The target is a plasmid stabilization protein from Streptomyces.

Target sequence: MHGPTSPARPRSRIVWETAALEAAARFLRDDLAGVRLLVESADLLPCGPRPAGTAAYGSPDVRRMHAGRYRLLYRVTAEGDTGGTAITVLHVGRIA

Starting nanobody, numbered sequentially along the chain: QVQLVESGGGLVQPRGSLRLSCAASGFISRFLAVSWYRQAPGKEREMVSTIIIPIGSTNYSDSVKGRFTISRDNAKNTVYLHMNSLKPEDTAVYYCNALSRTGGPWGQGTQVTVSS

The two are predicted to dock like this:
Amino acid sequence: MHGPTSPARPRSRIVWETAALEAAARFLRDDLAGVRLLVESADLLPCGPRPAGTAAYGSPDVRRMHAGRYRLLYRVTAEGDTGGTAITVLHVGRIA
Amino acid sequence: QVQLVESGGGLVQPRGSLRLSCAASGFISRFLAVSWYRQAPGKEREMVSTIIIPIGSTNYSDSVKGRFTISRDNAKNTVYLHMNSLKPEDTAVYYCNALSRTGGPWGQGTQVTVSS
């Protein structure tokens, strides 16, 4: 959501790749509360992309986060010269 | 916070049809998924069907596959459950719920009763 404020505010957003969405939807069948926690945790990432307890995973821009019984892999991308952050959710897995 | 309101339930004969509506007070295009659940007396709430909003993929529980269809109308901010070939076992209160940034409490649901 943009405000009318000048200069332009940094725009941070989150996008889910198809495979990650389909995995989350599969887990909804038996764990609505857990998947909600996962989504709520992921929604904080645009404003704080490297929270405590997350770690780099492979490349410098890909990170791993745990939320309850789920692991989420995501990519952090700088948004041009606005200073905003784009989060791309790449993968969701169930830890146990 | 977006509210979801279920409607369209009623009394129907076996093998009959109903269409349930899940109307949102805001834009459904912002949800990751919308699911229909049902709860029969004395049973736990169970998921019936889900639509993944950004891509339109759908899935169904085994008990309703082939008989129920979930769909959406983004312009009306509404998700539908089209129920065909209804059985007495489908009798339940039906609820919709969204997978979104801000989940809400369960609504009142809409009662579906299939006469035996």
């Amino acid at each position: 959501m943009h405000g009318p404020t000048s200069p332009a505010r940094p725009r941070s957003r989150i996008v889910w790749e198809t495979a990650a969405l389909e995995a989350a939807a599969r887990f909804l069948r038996d764990d609505l509360a857990g998947v909600r926690l996962l989504v709520e945790s992921a929604d904080l990432l645009p404003c704080g992309p490297r929270p405590a307890g997350t770690a780099a995973y492979g490349s410098p821009d890909v990170r791993r986060m745990h939320a309850g019984r789920y692991r989420l892999l995501y990519r952090v991308t700088a948004e041009g010269d606005t200073g905003g952050t784009a989060i791309t959710v790449l993968h969701v897995g169930r830890i146990a | 916070q977006v509210q979801l309101v279920e409607s369209g339930g009623g009394l129907v004969q076996p093998r009959g049809s109903l269409r349930l509506s899940c109307a949102a007070s805001g834009f459904i295009s912002r949800f990751l998924a919308v699911s229909w659940y049902r709860q029969a007396p004395g049973k736990e709430r169970e998921m019936v069907s889900t639509i993944i909003i950004p891509i339109g993929s759908t899935n169904y529980s085994d008990s309703v596959k082939g008989r129920f269809t979930i769909s959406r109308d983004n312009a009306k901010n509404t998700v539908y459950l089209h129920m065909n070939s209804l059985k007495p076992e489908d009798t339940a209160v039906y609820y919709c719920n969204a997978l979104s940034r801000t989940g809400g409490p369960w609504g009142q649901g809409t009662q579906v009763t299939v006469s035996s």

All structures and binding effects here, however plausible, are computed predictions rather than measurements.

## Round 1: I52V and A98Q

Binder I52, in CDR2, rests against helical target residues L21, E22 and A25, while binder A98, in CDR3, only grazes target R36. Relative to the starting design, the first reference, I52V with A98Q greatly reduces predicted binding.

No reliable pose emerges. Valine may cover too little of the helix, or glutamine may fit poorly in place of alanine. The reference stands.

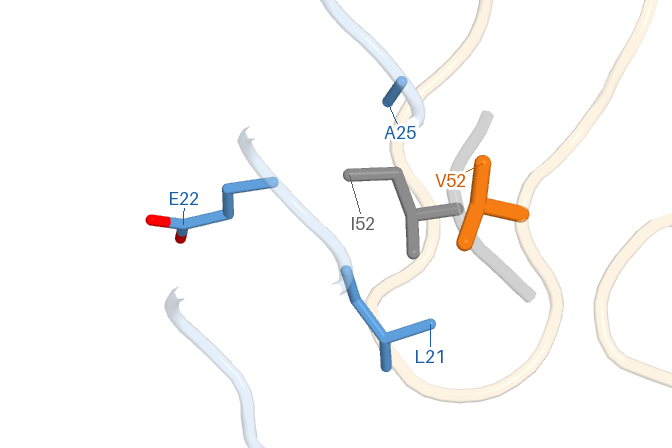
Binder I52V beside target L21, E22 and A25, with the old side chain gray, the new one orange and target residues blue. Dashes in these pictures mark polar contacts in a single prediction; the text counts only contacts that most of the models share.

## Round 2: L32S and L99I

Binder L32, in CDR1, contacts target W16, L21 and V39, and binder L99, in CDR3, contacts target L28, V35, R36 and V39. Predicted affinity following L32S and L99I turns out far lower.

The variant cannot be placed with confidence and is discarded. Serine is the likelier cause, since it puts a small polar group against a hydrophobic patch.

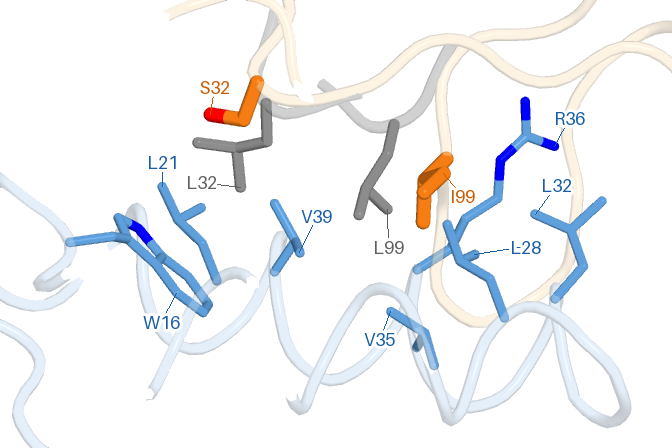
Binder L32S and L99I, overlaid on the reference pose, with target W16, L21, L28, V35 and V39.

## Round 3: I55L and G103S

Binder I55, in CDR2, lies against target E22, and binder G103, in CDR3, hardly reaches target R36. The I55L/G103S variant is predicted to bind better and becomes the reference.

Binder L55 now meets target T18 and L21, plausibly better partners for a hydrocarbon side chain than glutamate. Binder S103 leans on target R36, and binder R101 gains a salt bridge to target D43. Either mutation could account for the gain.

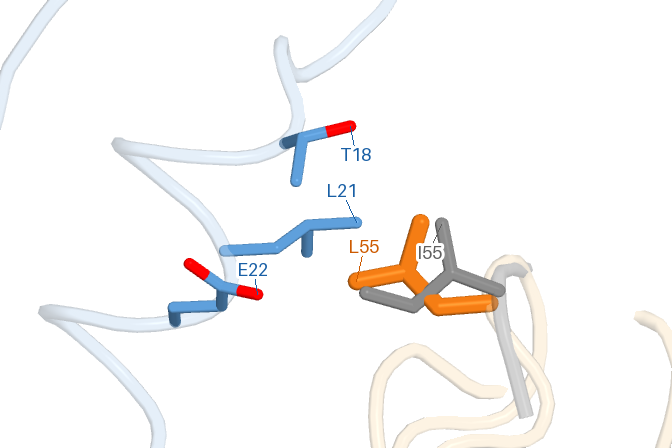
Binder I55L with target T18, L21 and E22.

## Round 4: A98L and L99W

A98L enlarges a binder residue at the fringe of target R36, and L99W replaces the leucine lying along the target helix around V35. In simulations of the complex, this variant binds far less favorably than the reference.

There is no dependable pose to inspect, but enlarging neighboring residues may overcrowd the base of CDR3. Neither mutation is kept.

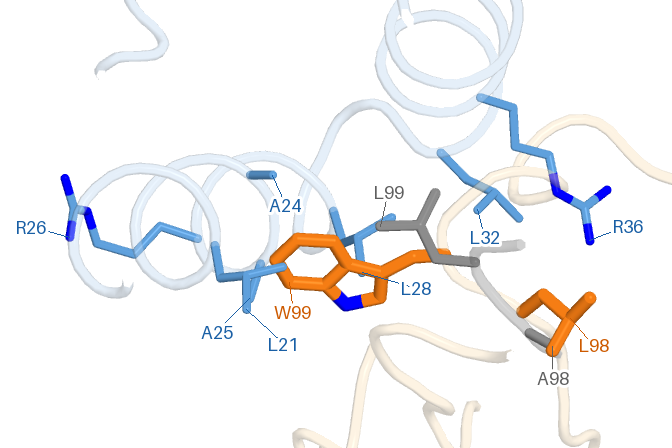
Binder A98L and L99W, overlaid on the reference pose, with target residues including L28, L32 and R36.

## Round 5: R30D and A33F

In CDR1, binder R30 has no persistent target contact, and binder A33 just brushes target L28. The R30D/A33F mutant looks like an improvement in predicted binding and becomes the reference.

Binder F33 spreads across target L21, A24, A25 and L28, where the small alanines plausibly leave room for a ring between the leucines. Binder D30 stays clear of the target, so F33 is the likelier contributor, though a charge effect remains possible.

Elsewhere, binder L99 trades target V39 for target L32, and binder R101 adds a backbone hydrogen bond with target D43. Binder L32 loses target L21, and binder S103 loses target R36.

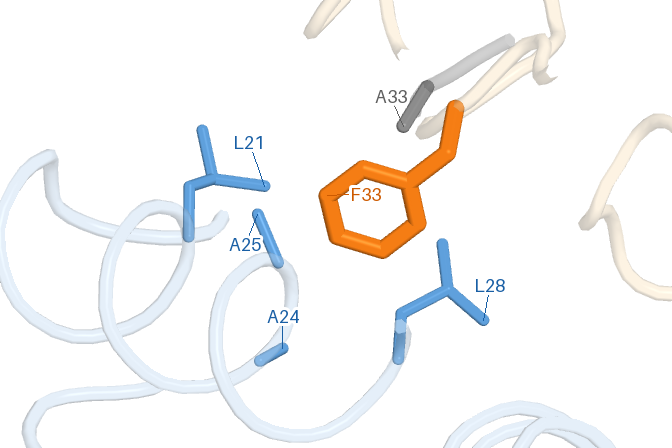
Binder A33F with target L21, A24, A25 and L28.

## Round 6: I52V and L55V

Both mutations shorten CDR2 side chains: binder I52 covers target L21, E22 and A25, and binder L55 covers target T18 and L21. Their modelled effect is to reduce binding, so the reference is unchanged.

Binder V52 keeps only target L21, and binder V55 only target T18. Binder L32 regains target L21 and binder S57 hydrogen-bonds to target E22, but these apparently do not offset the thinner coverage of the helix.

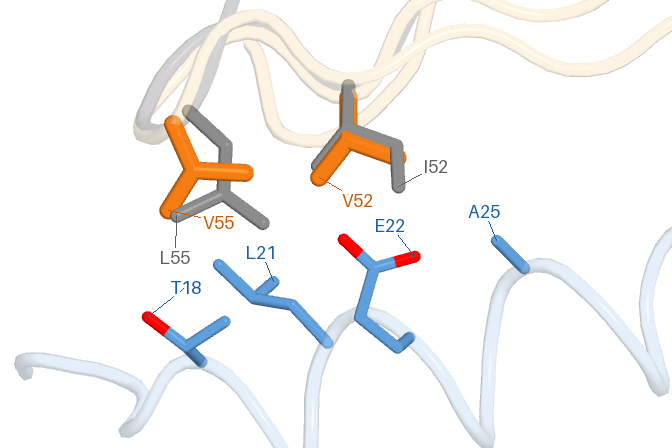
Binder I52V and L55V with target T18, L21, E22 and A25.

## Round 7: L55V and G104S

L55V again shortens the binder leucine on target T18 and L21, while G104S alters a CDR3 glycine in marginal contact with target R36. Computed affinity turns out essentially unchanged, and the reference stays.

Binder V55 retains target T18, and binder S104 still only skims target R36. Binder L99 loses target L28 and L32, and binder R101 loses its backbone hydrogen bond. The tolerance of V55 here points to I52V as the main liability in round 6, unless S104 is masking a cost.

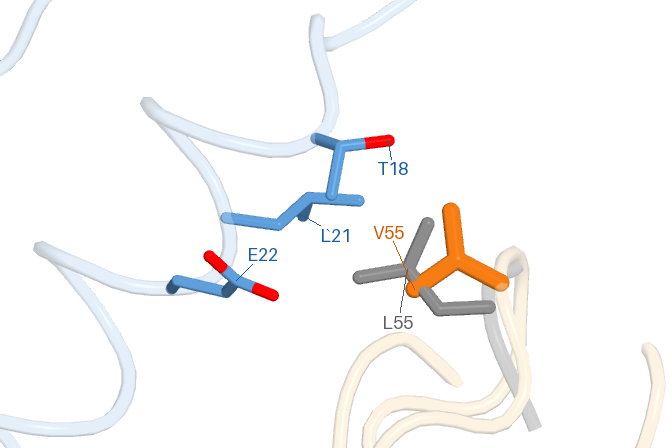
Binder L55V with target T18, L21 and E22.

## Round 8: L99I and G104S

Binder L99 contacts target L28, L32, V35 and R36, while binder G104 sits at the edge of that arginine. The L99I/G104S variant is expected to bind better and is carried forward as the reference.

Binder I99 settles against target L32 and V39, and binder S104 now lies against target R36 and hydrogen-bonds to it. Binder Y37 gains a hydrogen bond to the backbone of target L28. Binder R101 reaches target I14 but loses its backbone hydrogen bond with target D43.

Serine made no such bond in round 7, so isoleucine may reposition the loop to allow it. The result also strengthens the case against L32S in round 2.

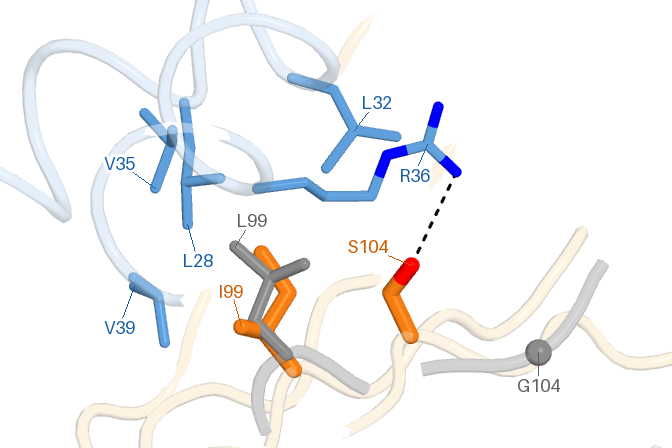
Binder L99I and G104S with target L28, L32, V35, R36 and V39.

## Round 9: F33M and I52M

Binder F33 covers target L21, A24, A25 and L28, and binder I52 adjoins it on target L21, E22 and A25. With methionine at both positions, the simulated variant binds much less favorably than the reference and is rejected.

Its placement is uncertain. Methionine is hydrophobic but flexible, and may reproduce neither the flat ring nor the branched shape it replaces.

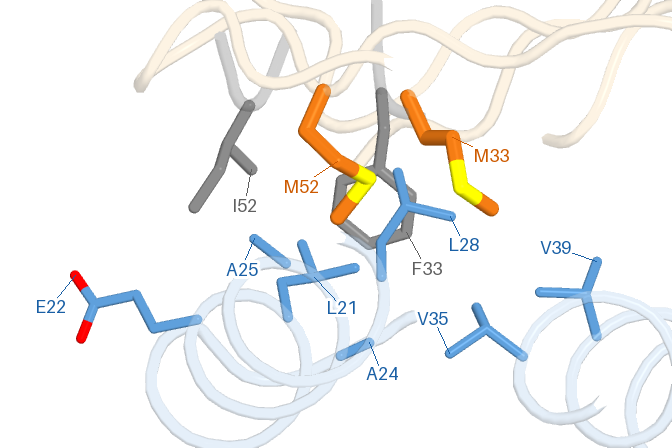
Binder F33M and I52M with target residues including L21, E22, A24, A25 and L28.

## Round 10: F33T and R101S

F33T removes the binder ring from the patch between target L21 and L28. R101S removes the CDR3 arginine that contacts target I14 and forms a salt bridge with target D43. In prediction, the mutant looks like a large step backward and is not retained.

No trustworthy pose is found. Both replacements are short and polar, and probably give up buried surface at separate parts of the site.

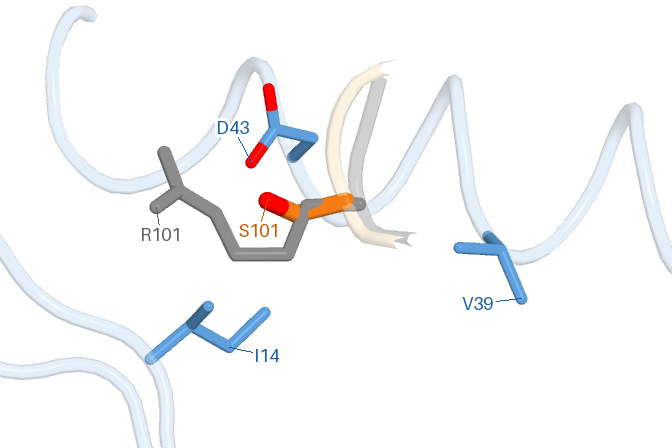
Binder R101S, overlaid on the reference pose, with target I14, V39 and D43.

## Round 11: L55F and I99L

Binder L55 touches target T18 and L21, and binder I99 touches target L32 and V39. Together, L55F and I99L reduce predicted binding, leaving the reference in place.

Binder F55 keeps the leucine's partners and adds target E17, while binder L99 exchanges target L32 for R36. Undoing the round 8 isoleucine may be the cost, but the larger ring could also contribute.

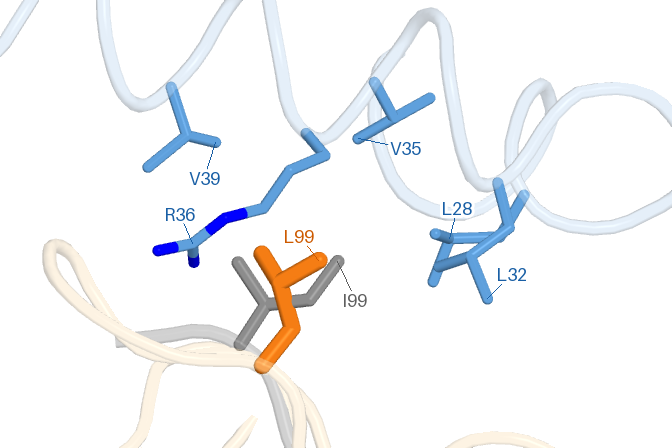
Binder I99L with target L28, L32, V35, R36 and V39.

## Round 12: T50A and I52M

In CDR2, binder T50 makes only glancing contact with target L28, whereas binder I52 sits on target L21, E22 and A25. Predicted affinity following T50A and I52M is far lower, and both are discarded.

Binder A50 remains peripheral, and binder M52 loses target L21, although binder F33 picks up target V35. The shift suggests that methionine fits this surface poorly, but the contacts alone do not explain so large a drop.

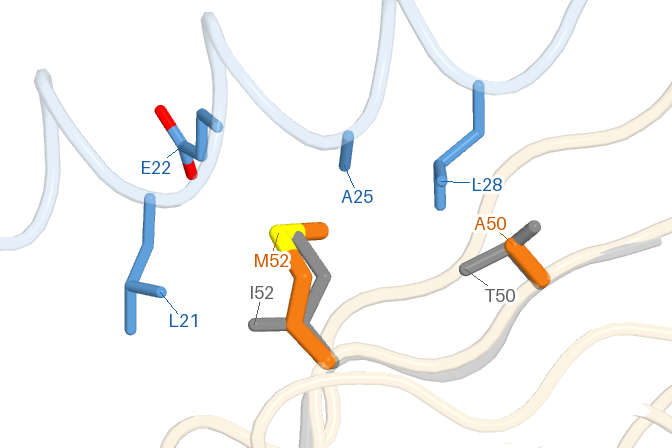
Binder T50A and I52M with target L21, E22, A25 and L28.

## Round 13: T50I and R101K

T50I enlarges the binder threonine bordering target L28, and R101K replaces the arginine that contacts target I14 and pairs with target D43. The variant shows no real gain or loss in modelled binding, so the reference holds.

Binder I50 reaches target A25, and binder K101 touches target I14 and D43 without the salt bridge. Binder I99 gains target L28, while binder Y37 loses its hydrogen bond there. Added packing may balance the lost polar interactions.

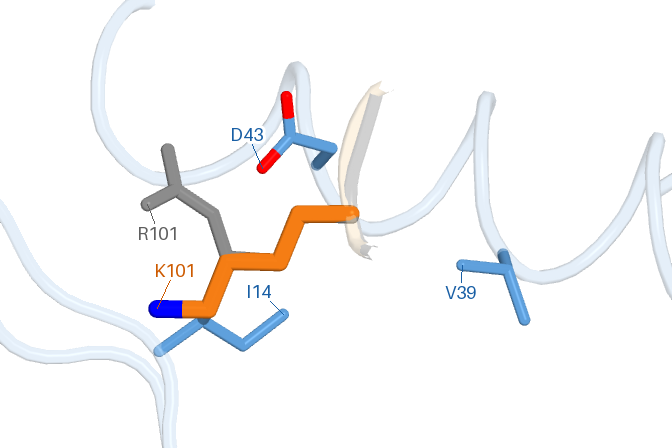
Binder R101K with target I14, V39 and D43.

## Round 14: I99V and S104K

Binder I99 rests on target L32 and V39, and binder S104 hydrogen-bonds to target R36. In simulations, the I99V/S104K variant binds far less favorably than the reference and is set aside.

The complex has no well-defined pose. Lysine would bring a positive charge near target R36, and valine offers less hydrophobic surface; either could be responsible.

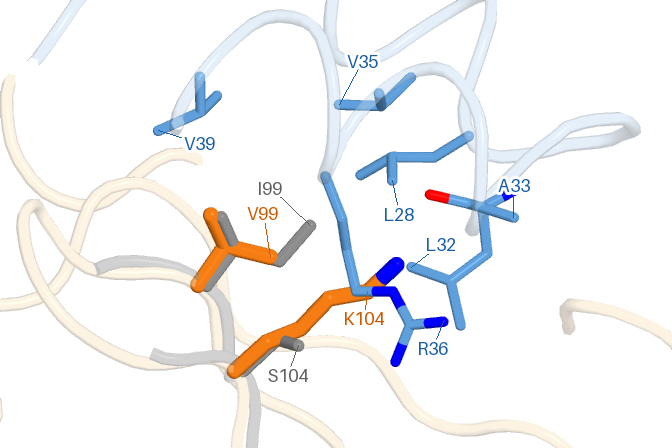
Binder I99V and S104K, overlaid on the reference pose, with target residues including L32, R36 and V39.

## Round 15: F33W and R101P

F33W enlarges the binder ring between target L21 and L28, and R101P replaces the side chain engaging target I14 and D43. The mutant looks like a major setback for predicted binding, and the reference remains.

Again the pose is unreliable. Tryptophan may be too wide for the patch, while proline removes a long side chain and constrains the CDR3 backbone.

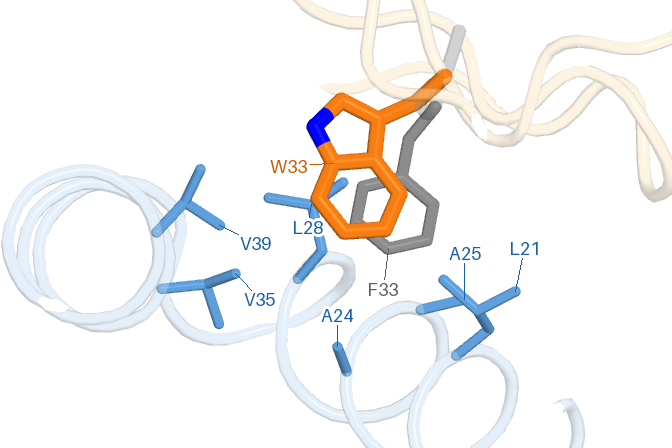
Binder F33W with target residues including L21, A24, A25 and L28.

## Round 16: F33Y and N59D

Binder F33 lies over target L21, A24, A25 and L28, while binder N59, in CDR2, scarcely meets target A25. F33Y with N59D does essentially nothing to computed binding and is not adopted.

Binder Y33 preserves the ring contacts and hydrogen-bonds to the backbone of target L21 and A25. Binder D59 forms a salt bridge with target R29, and binder I99 gains target V35. The new polar bonds may only repay the cost of shedding water.

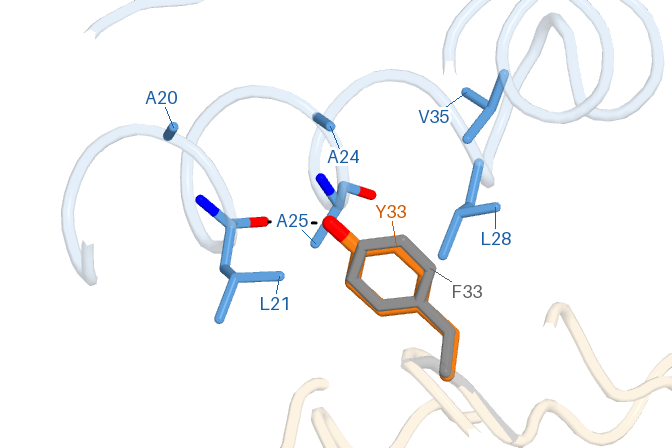
Binder F33Y with target residues including L21, A24, A25 and L28.

## Round 17: R101Y and T102N

Binder R101 contacts target I14 and forms the salt bridge with target D43, which neighboring binder T102 touches only lightly. Predicted affinity following R101Y and T102N turns out about the same, so the reference is retained.

Binder Y101 lies against target I14, V39 and D43 and hydrogen-bonds to target W16, while binder N102 has no lasting target contact. These aromatic contacts plausibly stand in for the salt bridge.

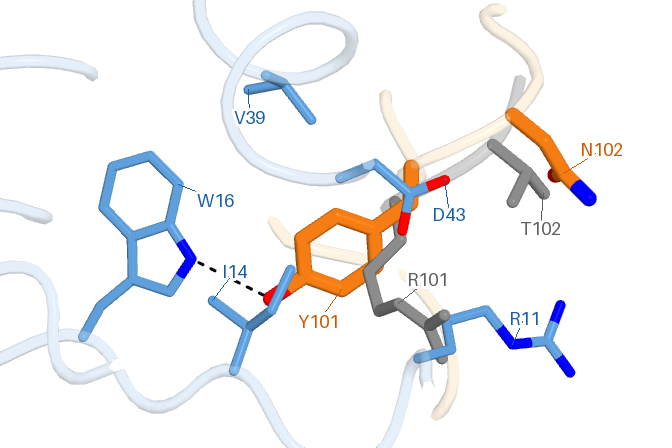
Binder R101Y and T102N with target residues including I14, W16, V39 and D43.

## Final design and target preferences

The best design is the round 8 reference, carrying R30D, A33F, I55L, L99I, G103S and G104S. It has a confidently modelled interface and is predicted to bind far better than the starting nanobody.

Final sequence: QVQLVESGGGLVQPRGSLRLSCAASGFISDFLFVSWYRQAPGKEREMVSTIIIPLGSTNYSDSVKGRFTISRDNAKNTVYLHMNSLKPEDTAVYYCNAISRTSSPWGQGTQVTVSS

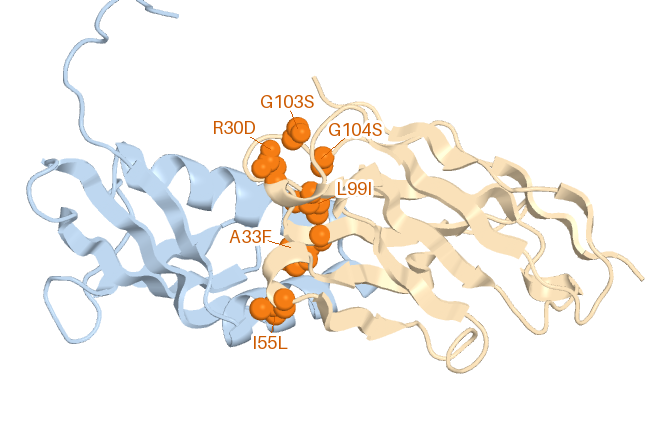
The final complex, with the target pale blue, the binder pale orange and side chains that differ from the start as orange spheres.

The predictions favor close hydrophobic coverage of the target's helical surface, though paired mutations leave individual preferences provisional. The patch at target L21, A24, A25 and L28 suits phenylalanine or tyrosine at binder position 33. Beside it, isoleucine is favored at binder 52 and leucine at 55, where valine appears tolerable. Binder L32 covers target W16 and V39, and binder I99 covers target L32 and V39, with framework Y37 and W106 also enclosing target L32.

Among the charged residues, target R36 suits a small hydrogen-bonding serine at binder 104, alongside I99. Target I14 and D43 accept a long or aromatic side chain at binder 101, whether arginine, lysine or tyrosine, so the salt bridge appears replaceable.

The predictions argue against serine at binder 32; methionine, threonine or tryptophan at 33; valine or methionine at 52; larger residues at 98; tryptophan or valine at 99; and lysine at 104. Serine and proline at 101 are also suspect, although both appear only alongside loss of F33. Additional polar bonds do not reliably improve predicted binding, so preserving the hydrophobic fit takes priority.